The target was a cyclic nucleotide-binding/CBS domain-containing protein from Anaeromyxobacter.

Target sequence: MKVKVQELMTRAVWTCRADDPMSVAARVMWEHDIGAVPVLGADEKIVGIVTDRDLCMSAYFTGEPLAAIPVEHAMSKVVFTIEPAHTVGEAEQLMRSKRVRRLPVVDAGKLVGMITLGDLARAAHTHKAVAASDVNAAFAAVVEPRRAPEAAAA

Starting minibinder sequence: GLELISFDKERAIGIYERPLSDNIYIVVRAEFDGGNATIWLIYVVVLPDGRKRRKALKFEDEVRTFSDLERAVDEQLEENSELFRRFANQ

Predicted structure:
């Protein structure tokens, strides 16, 4: 029996807006003990994701307080998502191939949850359909050292 | 064009600089992963008293060659030209 994303996902998803100051994103991260916040556009569609590392780097590069910097300046606009009816195996493979630790779960254009590599790791103890070796492969891919591409120098 | 300042081989991160005018330059931090890059474009304005003001934008693009990196940076400078112009005039 294949486990579905909707069975493992966190349904209480905390978000911010692209034009919010980063201090709002930081508050969400603190209040809900999360390191990544999905960013919504005007139509409630996901337009990005912003992380605590993004906030840290933006503050470092600019020397500005988080309250003075919009979320959209540091959010990742390339967001990989998955649907609630997809299998956990499909989530694992997407995390592995795209080297991401978190996937927003989207149903009919609407953000309905979040599934993380940590969720998959925990599930490997309780579901026979979630193999620890598959979770390990996804983790290894995410942490694999990068290689210097030809683009590195002229 | 962009000048390579440093490259961290283990993390595949390059730091580059390019002057834009007498008092404005950019710093580019590019993290490479396969044929893609995550890029911080840092726009630096040097004030008459020597202080520096910085605005930083993060974006992602397909970058397989150094020419791709220069194109991606040029595109972001153009796309955000009004934002940078206003920042420079503050």
């Amino acid at each position: 029996m294949k486990v579905k994303v909707q069975e493992l996902m966190t349904r209480a998803v905390w978000t911010c807006r692209a034009d919010d100051p980063m201090s709002v994103a930081a508050r969400v991260m603190w209040e809900h003990d999360i390191g990544a916040v999905p960013v919504l556009g005007a139509d409630e569609k996901i337009v990005g994701i912003v992380t605590d590392r993004d906030l840290c780097m933006s503050a470092y590069f600019t020397g500005e307080p988080l309250a003075a910097i919009p979320v959209e300046h540091a959010m990742s606009k390339v967001v990989f998502t998955i649907e609630p009816a997809h299998t956990v195996g499909e989530a694992e493979q997407l995390m592995r191939s795209k080297r991401v630790r978190r996937l927003p779960v989207v149903d009919a254009g609407k953000l309905v949850g979040m599934i993380t590599l940590g969720d998959l790791a925990r599930a490997a103890h309780t579901h026979k359909a979630v193999a620890a070796s598959d979770v390990n492969a996804a983790f290894a891919a995410v942490v694999e050292p990068r290689r210097a591409p030809e683009a590195a120098a002229a | 064009g962009l000048e390579l300042i440093s490259f961290d081989k283990e993390r595949a991160i390059g730091i580059y600089e390019r002057p834009l005018s007498d008092n404005i330059y950019i710093v580019v931090r590019a993290e490479f992963d396969g044929g893609n890059a995550t890029i911080w474009l840092i726009y630096v304005v040097v004030l008459p008293d020597g202080r520096k003001r910085r605005k930083a934008l993060k974006f992602e693009d397909e970058v397989r060659t150094f020419s791709d990196l220069e194109r991606a940076v040029d595109e972001q400078l153009e796309e955000n030209s009004e934002l940078f112009r206003r920042f420079a005039n503050q």

Every structure, and every gain, loss or tie in binding, was computed rather than measured.

The first candidate, A56L/R64Y, was predicted to diminish binding sharply. The binder's A56, on strand 5, had rested against target F61, while R64, in a loop, had only grazed target E150 and A151. Leucine may have crowded F61, but the new complex could not be modelled reliably, and neither substitution could be blamed alone. The starting design remained the parent sequence.

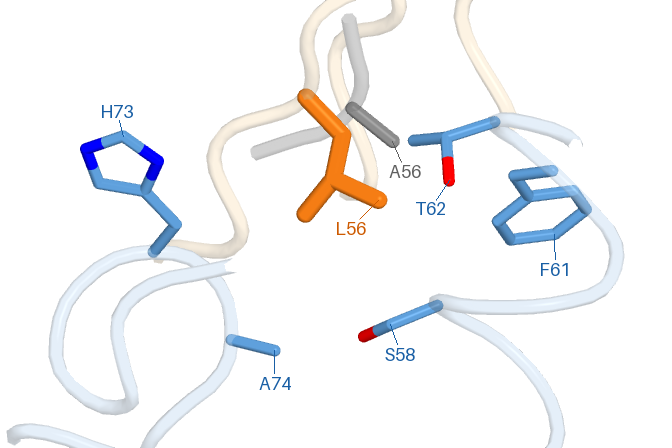
A56L is shown with target S58, F61, T62, H73 and A74, with the old side chain gray, the new one orange and target residues blue. Each close-up shows one of several predicted models, with close polar atoms joined by dashes; some don't hold up in repeat predictions, and the text doesn't count them.

Next came F7L/L57Y, which left predicted binding about the same. On binder strand 1, leucine lay against target A148 and A152 as phenylalanine had, suggesting that these small side chains did not need an aromatic partner. On strand 5, tyrosine kept the contact with target H73 and also reached K77. Neither substitution was kept.

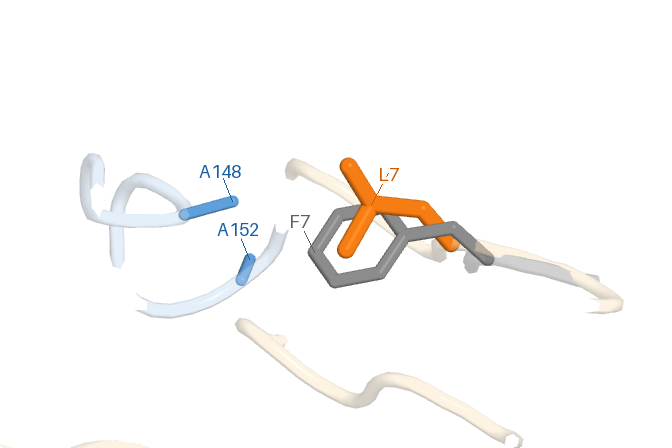
F7L is shown with target A148 and A152.

T65S was likewise expected to preserve binding and was set aside. This binder loop position only brushed target A151, with or without threonine's methyl group, so there was probably little to lose.

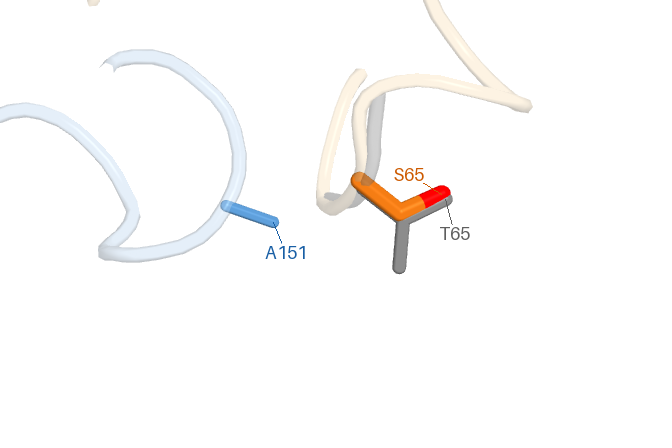
T65S appears beside target A151.

The pair E31S/I42M was predicted to diminish binding greatly. On binder strand 3, E31 had formed a salt bridge with target R146, which the short, uncharged serine scarcely reached. On strand 4, methionine retained isoleucine's contact with target F61. The lost charge pair was a plausible cause, although a cost from the more flexible methionine could not be excluded. The parent sequence stood.

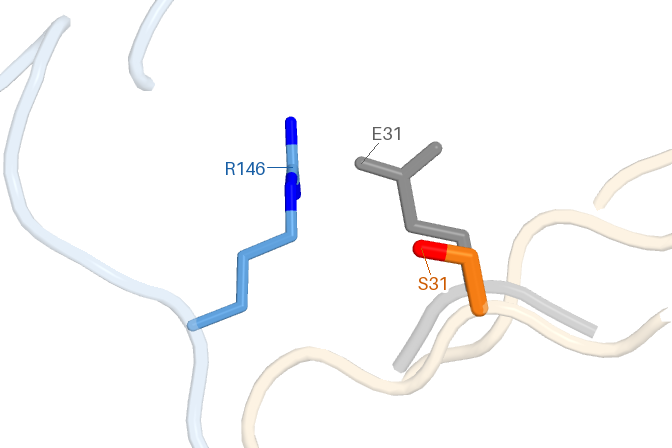
E31S is drawn with target R146.

With G34H, modelled binding hardly moved. The binder's loop glycine had just touched target P149, whereas histidine leaned on target R147 and made a backbone hydrogen bond to it. Elsewhere, contacts with the target's alanine-rich end were both gained and lost, perhaps cancelling any benefit. Glycine stayed.

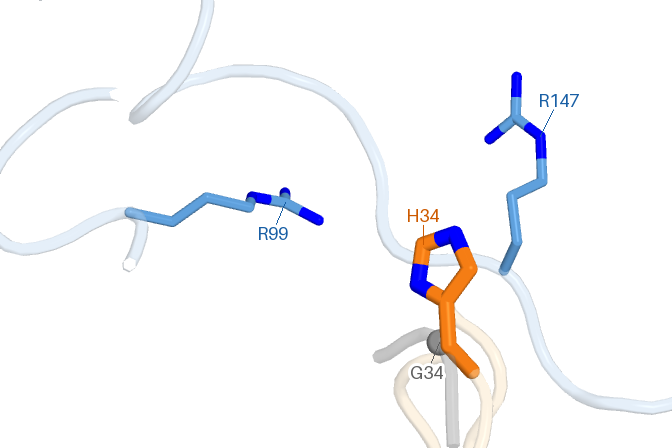
G34H is shown with target R99 and R147.

K55L was predicted to boost binding. The lysine, on binder strand 5, had made only glancing contact with target T62 and H73. Leucine settled against H73, and the binder's nearby K58 gained a hydrogen bond to the backbone of target A74. A compact nonpolar side chain probably suited the histidine ring better than a long, charged one. This candidate became the parent sequence.

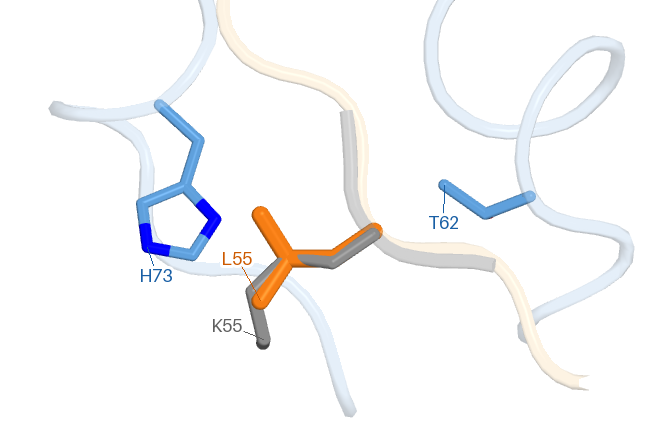
K55L appears with target T62 and H73.

On that background, L57F/N80R made no appreciable difference to predicted binding. Phenylalanine met target H73 as leucine had. In the binder's helix, N80 had lacked a stable partner, and arginine formed a salt bridge with target E72. However, it also came close to the positive target K77, and repulsion may have offset the attraction. The pair was dropped.

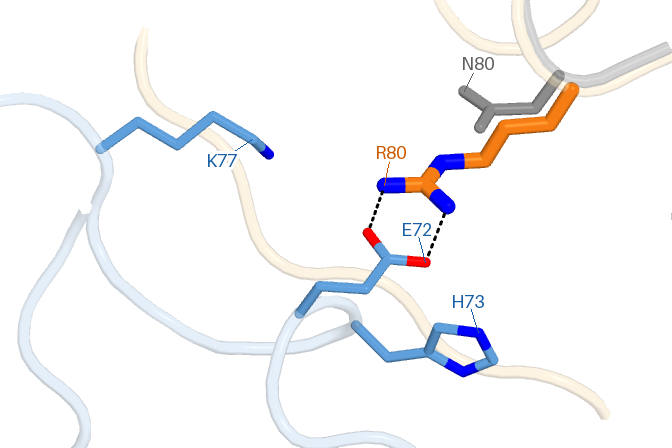
N80R is drawn with target E72, H73 and K77.

Computed binding also held level for L4W/A12I. The binder's L4, on strand 1, had skimmed target A152 and A154, and its A12, on strand 2, had sat against target R146 and A148. Neither larger replacement kept a steady contact, and binder F7 and Y16 lost theirs too. The contacts did not explain why this cost so little, and the parent sequence was retained.

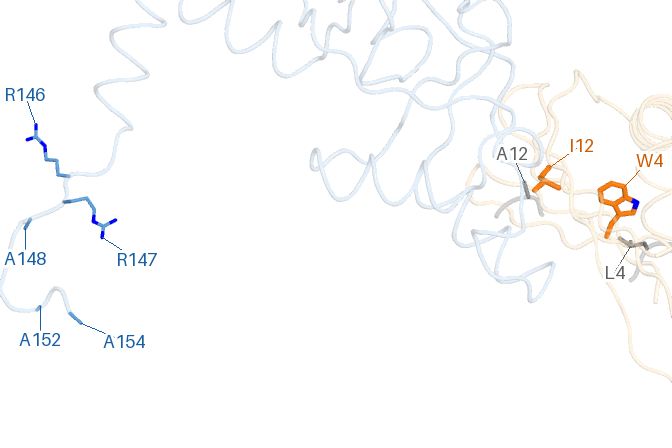
A12I and L4W are shown with target R146, R147, A148, A152 and A154.

G34F/R54D was expected to diminish binding severely and was discarded. The binder's G34 had lain lightly against target R147 and P149, and its R54, on strand 5, had pressed against target F61 and T62. Aspartate lacks arginine's long aliphatic stretch and reverses its charge, while phenylalanine might have strained the loop, although histidine had been tolerated there. With no dependable placement of the binder, the cause remained uncertain.

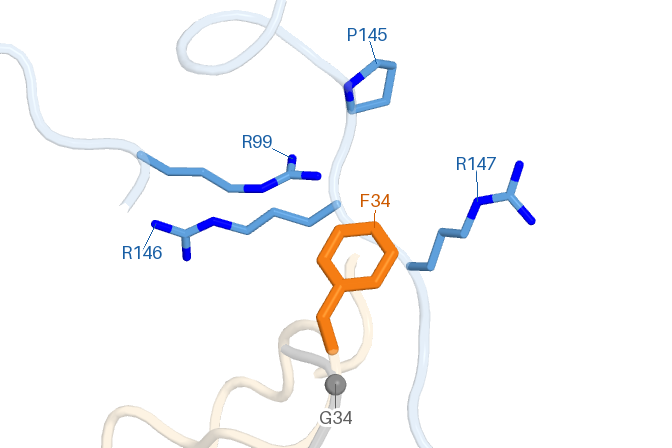
G34F appears with target R99, P145, R146 and R147.

For F66L, the prediction was essentially unchanged binding. In the binder's helix, phenylalanine had rested on target A154, and the smaller leucine only brushed A151, A152 and A154. Meanwhile, binder F7 shifted from target A152 to A153, and binder G34 gained a backbone hydrogen bond with target R147, possibly in compensation. This candidate was not adopted.

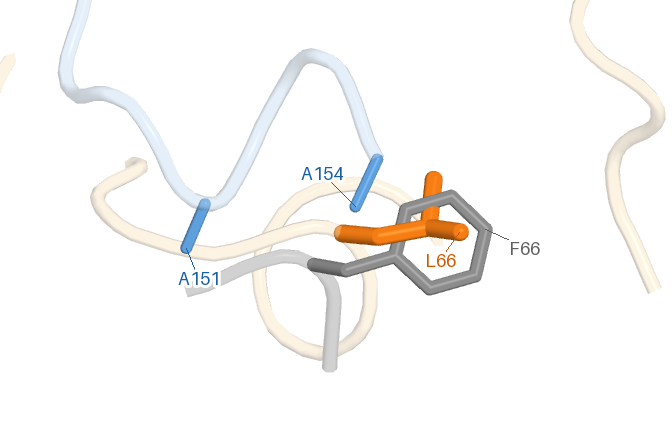
F66L is shown with target A151 and A154.

D33E/V63I was also predicted to preserve binding. On binder strand 3, the longer glutamate kept aspartate's salt bridge to target R99 and added one to R146, although binder A12 lost its contact with that arginine. Loop position 63 exchanged a faint touch on target P149 for one on A151. Exposed salt bridges compete with water, which may explain why another added so little. Both substitutions were left behind.

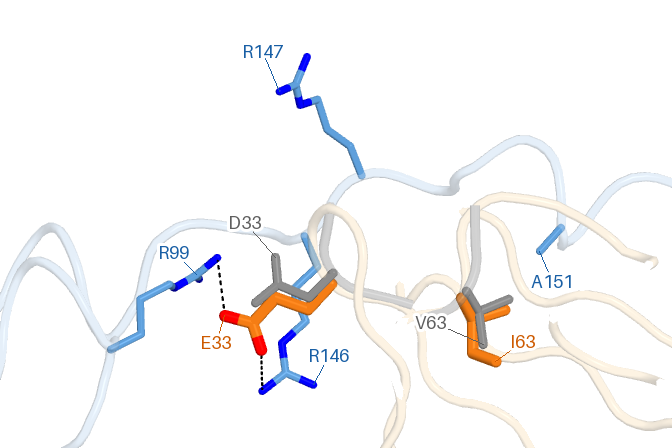
D33E and V63I are drawn with target R99, R146, R147 and A151.

Two substitutions in the binder's helix, L83E/F84L, left expected binding much as it was. Glutamate made a hydrogen bond to target H73, which leucine had hardly reached, while position 84 had no lasting contact in either form. Elsewhere, binder R29 slipped off target F61, so gain and loss may have balanced. The parent sequence stayed.

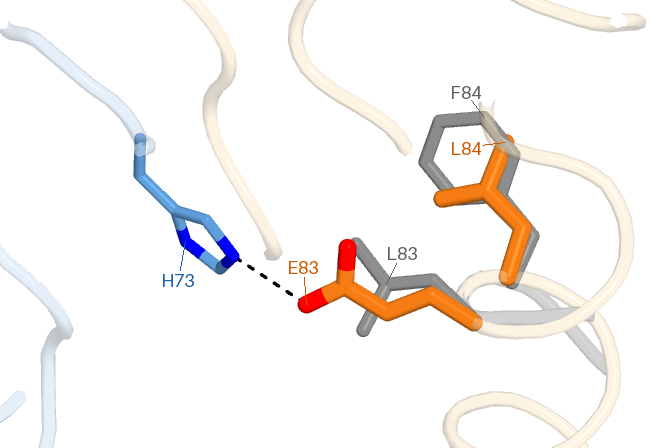
L83E and F84L appear with target H73.

The combination R29H/F66L was predicted to boost binding. On binder strand 3, R29 had lain against target F61 but held its positive charge near target R53. Histidine, usually uncharged, kept the F61 contact, and binder E31 now formed a salt bridge with R53, although binder R54 and A56 came away from F61. L66 again made only light contacts.

Because F66L alone had been neutral on the same parent sequence, relief of repulsion by R29H was the likelier explanation, though a joint effect remained possible. Both substitutions joined K55L in the parent sequence.

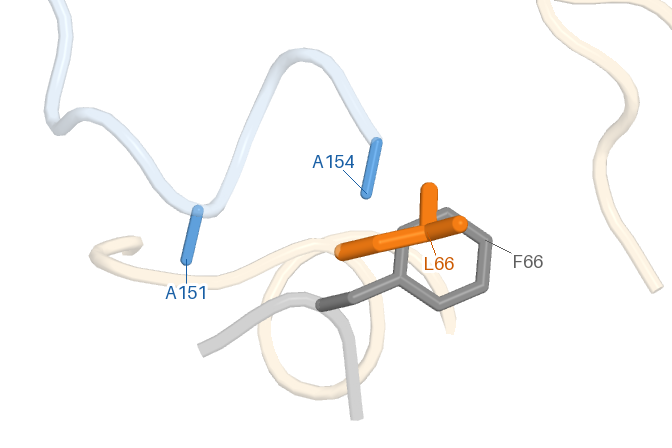
F66L, from R29H/F66L, is shown with target A151 and A154.

Q76I had no real effect on predicted binding and was not kept. Neither side chain at this position in the binder's helix engaged the target steadily. Binder A56 regained target F61 while binder L55 lost target H73, a reminder that individual modelled contacts could come and go without changing the outcome.

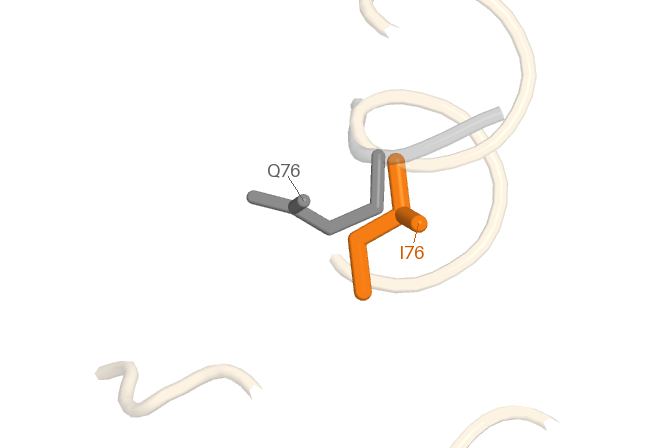
Q76I is shown with no target residue near enough to draw.

When T65S was tried on this parent sequence, computed binding again held steady. The binder's threonine now sat against target A151, and serine only grazed A151 and A152, so the methyl group apparently contributed little. Threonine was retained.

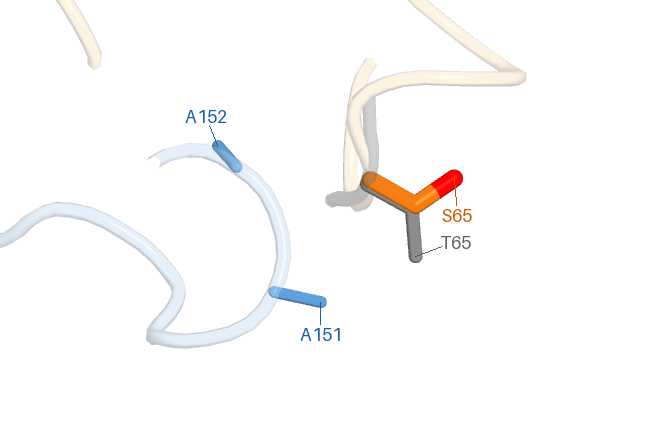
T65S is drawn with target A151 and A152.

G35A was predicted to leave binding about where it stood. The binder's loop glycine had no persistent contact, and alanine's methyl group only just reached target P149, probably too lightly to matter. It was not carried forward.

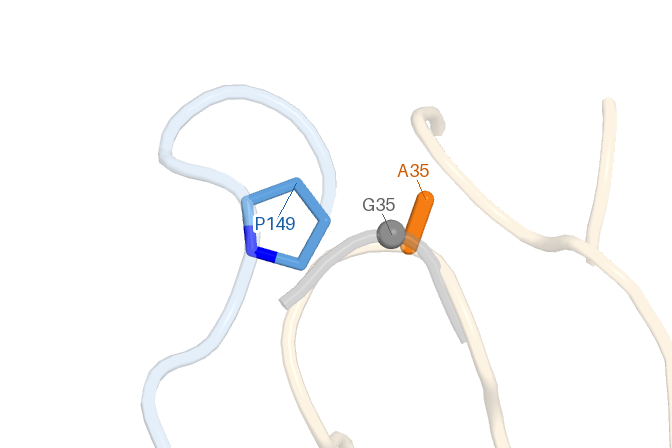
G35A appears beside target P149.

The best design overall therefore carried R29H/K55L/F66L, which together were predicted to boost binding greatly over the start, with a confidently modelled interface.

Final sequence: GLELISFDKERAIGIYERPLSDNIYIVVHAEFDGGNATIWLIYVVVLPDGRKRRLALKFEDEVRTLSDLERAVDEQLEENSELFRRFANQ

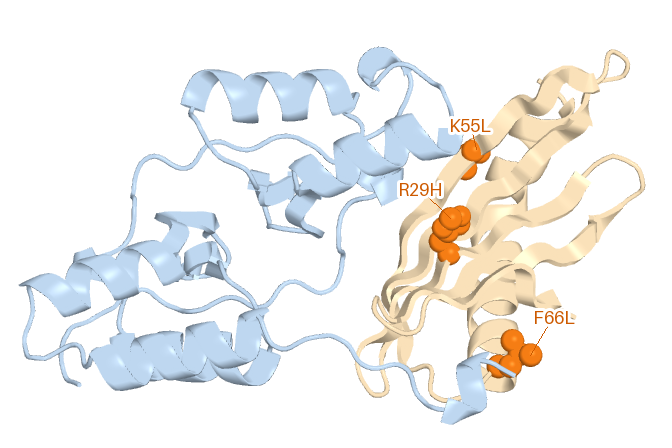
The whole final complex is shown with the target pale blue, the binder pale orange and the side chains that differ from the start as orange spheres.

So what did this target want from a binder? The predictions favored nonpolar and aromatic side chains against its helices. Binder W40 covered target D54, M57, S58, F61 and A74, binder H29 and I42 met target F61, and binder L55 and L57 flanked target H73. Leucine was preferred to lysine at 55, while 57 also accepted aromatic rings. Around this patch, the favored design matched charges, pairing binder E31 with target R53, an acidic side chain at 33 with target R99, and binder K58 with target D54. K58 also hydrogen-bonded to target H73, A74 and S76, though, like W40, it was never varied. Binder F7, A12, Y16 and F32 lined the target's C-terminal stretch, where rearranged contacts alone brought no predicted gain.

The predictions argued against a positive charge at binder position 29, beside target R53. They also suggested caution about enlarging binder A56, removing the charge of E31 or making R54 acidic, although each of those warnings came from a pair of substitutions and could reflect the partner instead.